Binder changes against acyl carrier protein

A loop tyrosine stands out on this bacterial acyl carrier protein, beside a helical surface that mixes hydrophobic and acidic side chains. The binder is an 89-residue minibinder that meets this site with two helices. All structures and outcomes here are model predictions, not experimental results.

Target: MSDTPATPLSRDQIEADLCTILTDMTTDWDLEYDEPINGETRLMADLAFESIDVVQLVVAIEGHFKKRQMHFEHLLMVDGRYVQELQVKQISEFLEKALAA

Starting binder: GVKRVVLYLKSESDLLNIFRDILEEVKELKKGDELEAEVRLKDPSLQAMVFKDAKKLVRNLNKSKIPYDAEAYQADEPGKIVILKIRRR

Co-folded model of the target and the binder:
Amino acid sequence: MSDTPATPLSRDQIEADLCTILTDMTTDWDLEYDEPINGETRLMADLAFESIDVVQLVVAIEGHFKKRQMHFEHLLMVDGRYVQELQVKQISEFLEKALAA
Amino acid sequence: GVKRVVLYLKSESDLLNIFRDILEEVKELKKGDELEAEVRLKDPSLQAMVFKDAKKLVRNLNKSKIPYDAEAYQADEPGKIVILKIRRR
Repeated sequence: MSDTPATPLSRDQIEADLCTILTDMTTDWDLEYDEPINGETRLMADLAFESIDVVQLVVAIEGHFKKRQMHFEHLLMVDGRYVQELQVKQISEFLEKALAA
Repeated sequence: GVKRVVLYLKSESDLLNIFRDILEEVKELKKGDELEAEVRLKDPSLQAMVFKDAKKLVRNLNKSKIPYDAEAYQADEPGKIVILKIRRR
């Protein structure tokens, strides 16, 4: 028996969608990084993300999953400062919780 | 038409929300409409960082499949301002 619940999505599916979004975003970036994007990929160290790129990622995520008010500040900030690095798996873990709510 | 918004950046921590709000307004533009977003900085020392982010956003929009005509400016003291003008063609 197979059901298609509106939510929650599995973490694996969320992470796959996230990797596709990141691949699309970085297509024209001429990166030295030439491995497939996966859960271990680091946004800053591997993909050369700058602060605005994180913002654009947030917007792309919200548009793809059609959900607003996911409180990305809880993922992106510690002690009033933006984090210095993020891995894809940290984002998919955050999204699993936010999309289930 | 031209939609004008004024946004206030009090500290670096506001960057995400400021630019997310701008991008949400951009997504709502109809063909021929323009957004003029004025970001006013409480801390003038942040102007270079905010302008760098605005320039990259504008560059990304001008490369996108949706045809935008976008540019970013710095404005004069006092009060340090960064302006983005984004028209959907």

Each trial changes the running best and is compared with it. Only improvements are carried forward.

Problem: Is L15F predicted to sacrifice binding strength?

Solution: No, predicted strength improves, and F15 is kept. In the binder's first helix, L15 only grazes target Y82. Phenylalanine rests against target S51, I52, V55 and Y82, so its ring probably fills space that leucine leaves open.

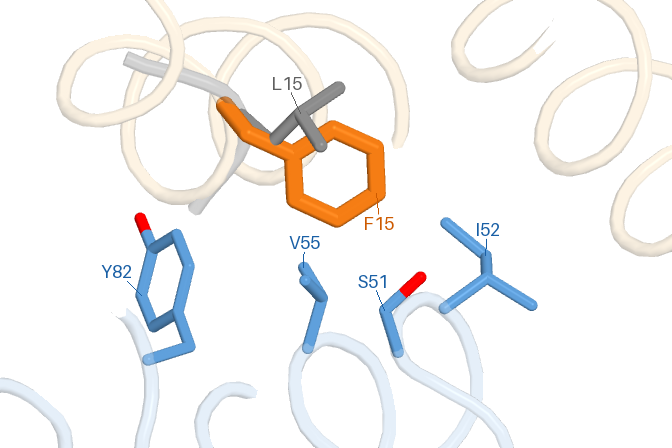
L15F with target S51, I52, V55 and Y82, showing the old side chain in gray, the new in orange and target residues in blue. Throughout, dashed lines are the polar contacts of just the one model drawn; the description keeps to bonds found in a majority of the models.

Problem: Describe the effect of K56Y on predicted affinity.

Solution: Predicted affinity falls sharply. K56, in the binder's second helix, lies against target I52 and forms a salt bridge with target D53. Tyrosine trades both for contact with target E50. This acidic patch seems to prefer a positive charge.

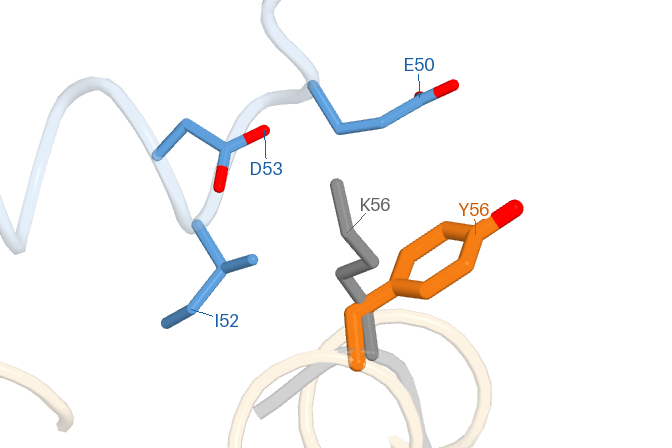
K56Y with target E50, I52 and D53.

Problem: Would L16V be expected to compromise the binder's hold?

Solution: Yes, the modelled hold weakens. Binder L16, in the first helix, touches target V55 and V58. Valine touches target V55, L76 and Y82 and retains the backbone hydrogen bond to Y82. Its shorter shape, branched near the backbone, may fit less well.

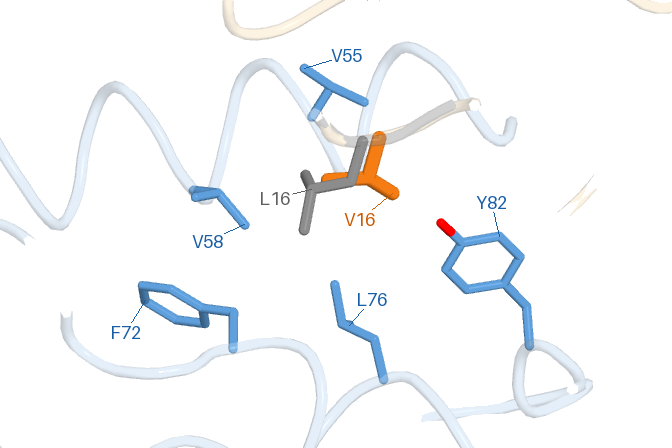
L16V with target V55, V58, L76 and Y82.

Problem: Does L16I sacrifice predicted binding strength?

Solution: Yes, predicted strength drops. Isoleucine exchanges target V55 and V58 for L76 and Y82, and binder positions 13 and 16 both lose their backbone hydrogen bonds to Y82. Like valine, it branches at the beta carbon, which may sit awkwardly in this helix.

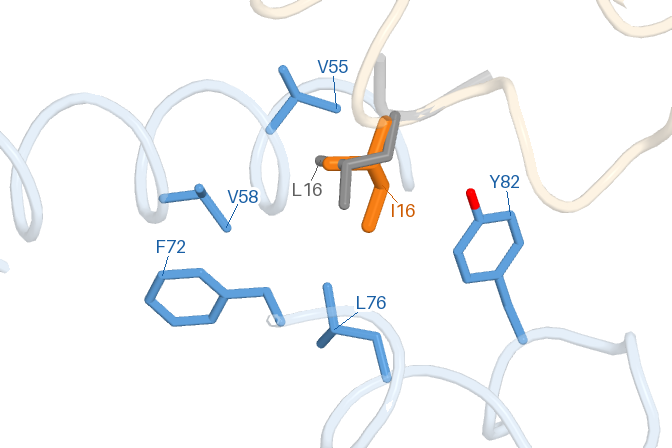
L16I with target V55, V58, L76 and Y82.

Problem: How does predicted affinity respond to F15I?

Solution: Predicted affinity falls. The ring's packing against target S51, I52, V55 and Y82 dwindles to a glancing contact with Y82. Being hydrophobic is apparently not enough here.

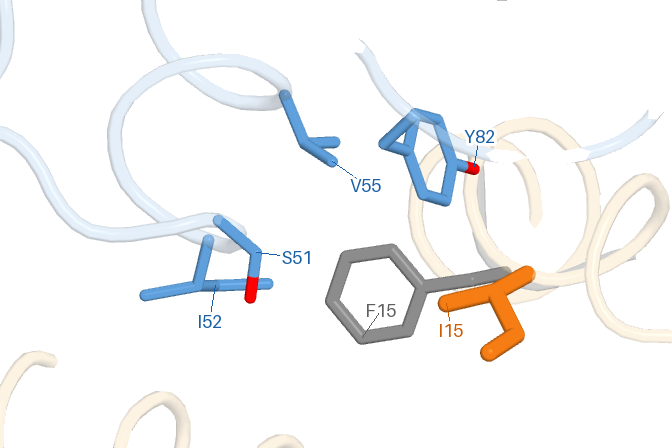
F15I with target S51, I52, V55 and Y82.

Problem: Would the binder change D53N be expected to compromise the hold?

Solution: No, the modelled hold tightens greatly, and N53 joins the running best. In the second helix, aspartate puts a negative charge near target E50. Neutral asparagine nestles against target I52 and hydrogen bonds to the backbone of S51 and I52. Both the lost repulsion and the new bonds plausibly help.

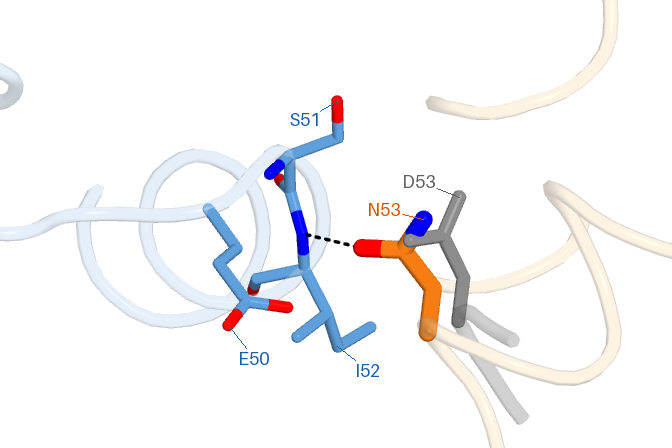
Binder D53N with target E50, S51 and I52.

Problem: Is F19M predicted to sacrifice binding strength?

Solution: Yes, the predicted loss is large. Both side chains reach from the first helix to target I52 and V55, so the contacts do not explain it. A rigid ring may cover this patch better than flexible methionine.

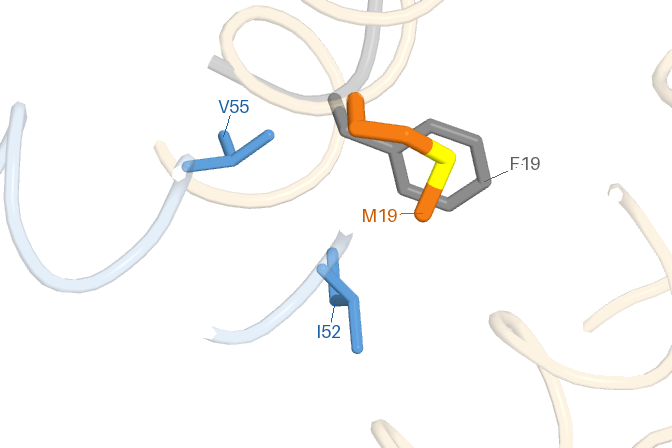
F19M with target I52 and V55.

Problem: Describe the effect of S13V on predicted affinity.

Solution: Predicted affinity holds steady, so S13 stays. At this first-helix position, either residue touches target M77 and makes a backbone hydrogen bond to target Y82, which suggests that serine's hydroxyl is dispensable.

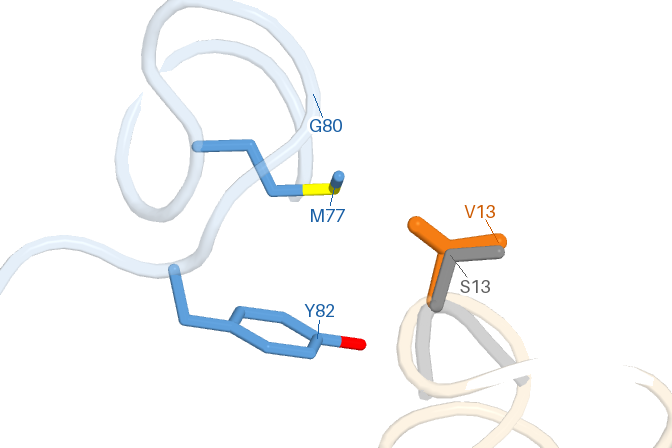
S13V with target M77, G80 and Y82.

Problem: Would N53L be expected to compromise the binder's hold?

Solution: Yes, the modelled hold is far weaker. Leucine only brushes target S51 and I52, and its side chain cannot replace asparagine's hydrogen bonds to their backbone. Since leucine is also neutral, asparagine probably offers more than the removal of a charge.

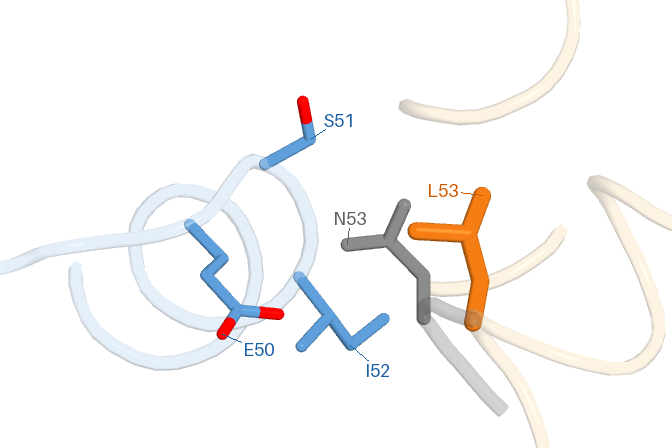
N53L with target E50, S51 and I52.

Problem: Does E24Y sacrifice predicted binding strength?

Solution: No, predicted strength improves, and Y24 is carried forward. Binder E24, in the first helix, sits near the similarly charged target E62. Tyrosine hydrogen bonds to E62 and lies against target V59 and R68, probably turning repulsion into useful contact. Meanwhile, binder N53 loses its bond to the backbone of target S51.

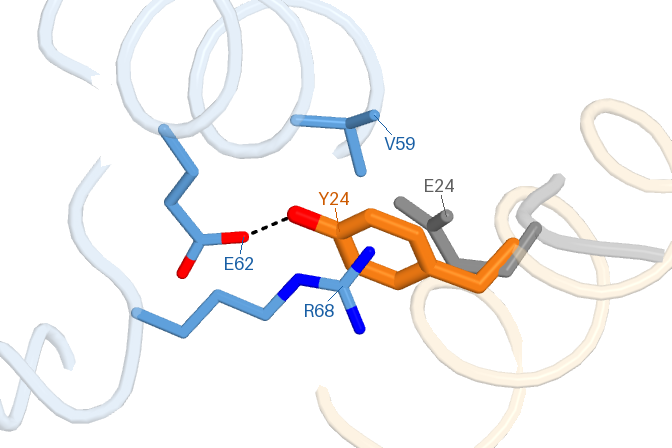
E24Y with target V59, E62 and R68.

Problem: What happens to predicted affinity with L23I?

Solution: Predicted affinity is about the same, and L23 remains. Both isomers contact target V55, Q56 and V59 from the first helix, so this position seems to accept either shape.

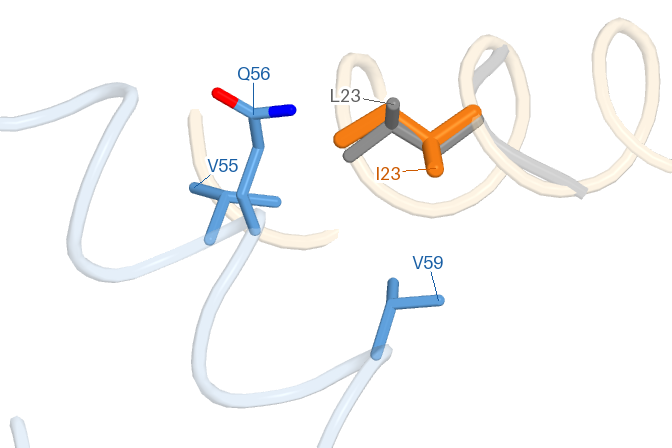
L23I with target V55, Q56 and V59.

Problem: With N53 and Y24 now in the binder, would L16I be expected to compromise its hold?

Solution: Yes, the modelled hold weakens again. This time both residues touch target V55, L76 and Y82 and make the backbone hydrogen bond, so their own contacts give no explanation. Binder F15 does lose its packing against Y82, hinting that beta branching disturbs the local fit.

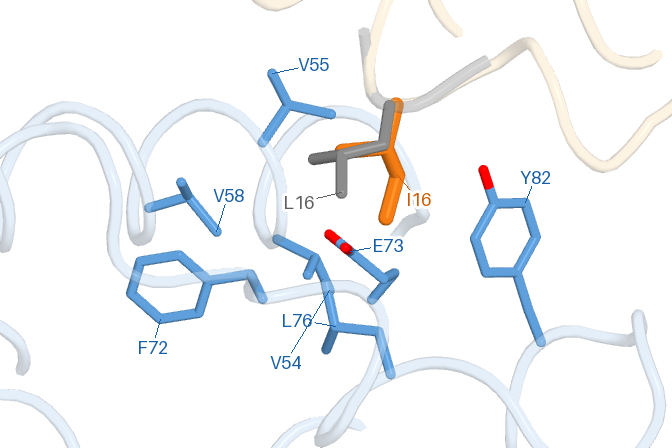
L16I with target V55, V58, F72, L76 and Y82.

Problem: Is D14Y predicted to sacrifice binding strength?

Solution: No, predicted strength is preserved, and D14 stays. Either residue at this first-helix position scarcely reaches target Y82, so a ring presumably has little to rest on.

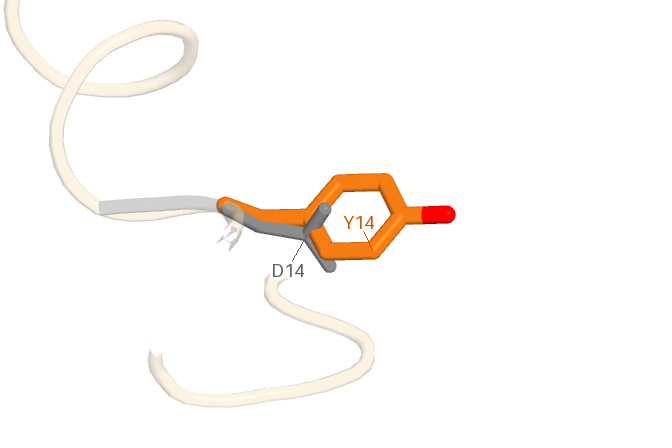
D14Y, with no target residue near enough to be drawn.

Problem: Describe the effect of K52N on predicted affinity.

Solution: Predicted affinity holds steady, leaving K52 in place. This second-helix lysine only skims target E50, and asparagine makes no lasting contact with the target. There seems to be little to lose here.

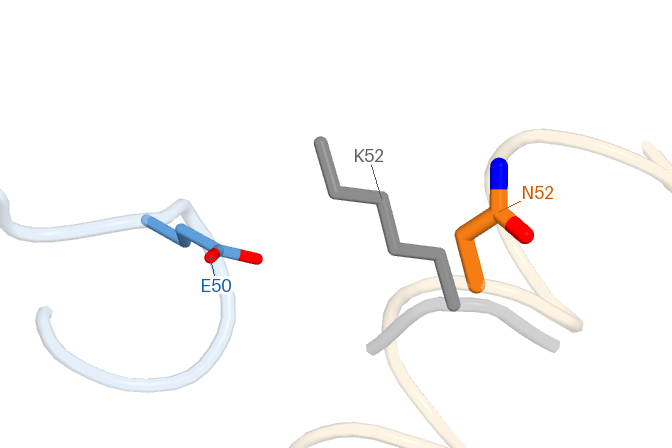
K52N with target E50.

Problem: Would F15L be expected to compromise the binder's hold?

Solution: Yes, the modelled hold loosens. Restoring leucine gives up target I52 and V55 and leaves only faint contact with S51 and Y82, again suggesting that the ring's reach matters.

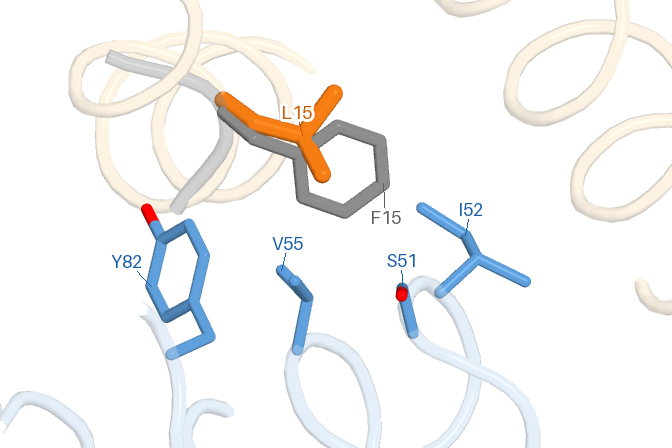
F15L with target S51, I52, V55 and Y82.

Problem: Does Y24W sacrifice predicted binding strength?

Solution: No, predicted strength is about equal, and Y24 stays. Tryptophan keeps the hydrogen bond to target E62 and the packing against V59 and R68. It also spreads over target E62 and G63, but tyrosine apparently covers enough already.

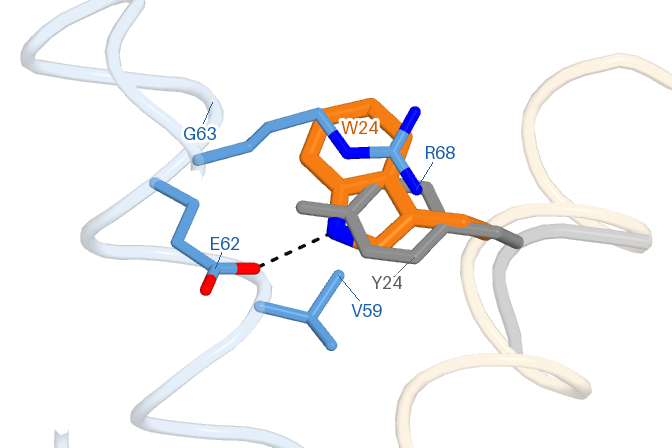
Y24W with target V59, E62, G63 and R68.

The best design overall is L15F+D53N+E24Y. It is predicted to bind far better than the starting binder, and its interface is modelled with confidence.

Final binder: GVKRVVLYLKSESDFLNIFRDILYEVKELKKGDELEAEVRLKDPSLQAMVFKNAKKLVRNLNKSKIPYDAEAYQADEPGKIVILKIRRR

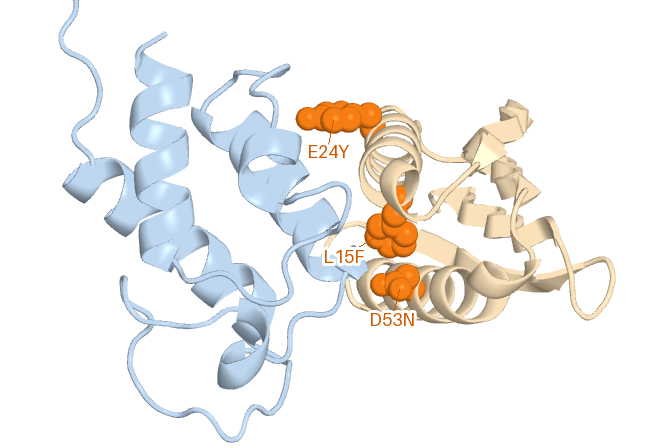
The final complex, with the target in pale blue, the binder in pale orange and the side chains of L15F+D53N+E24Y as orange spheres.

The predictions favor a first helix that covers target I52, V55, V59, L76 and Y82 with hydrophobic side chains: phenylalanine at binder positions 15 and 19, leucine at 16, and leucine or isoleucine at 23. At binder position 24, they favor a ring that can hydrogen bond to target E62. On the second helix, they favor asparagine at 53 for the target's backbone and lysine at 56 for target D53. Binder positions 13, 14 and 52 tolerate the changes tried.

The predictions argue against acidic side chains facing target E50 or E62. In the binder, they also disfavor beta branching at 16, giving up the rings at 15 or 19, leucine at 53, and tyrosine in place of the lysine at 56.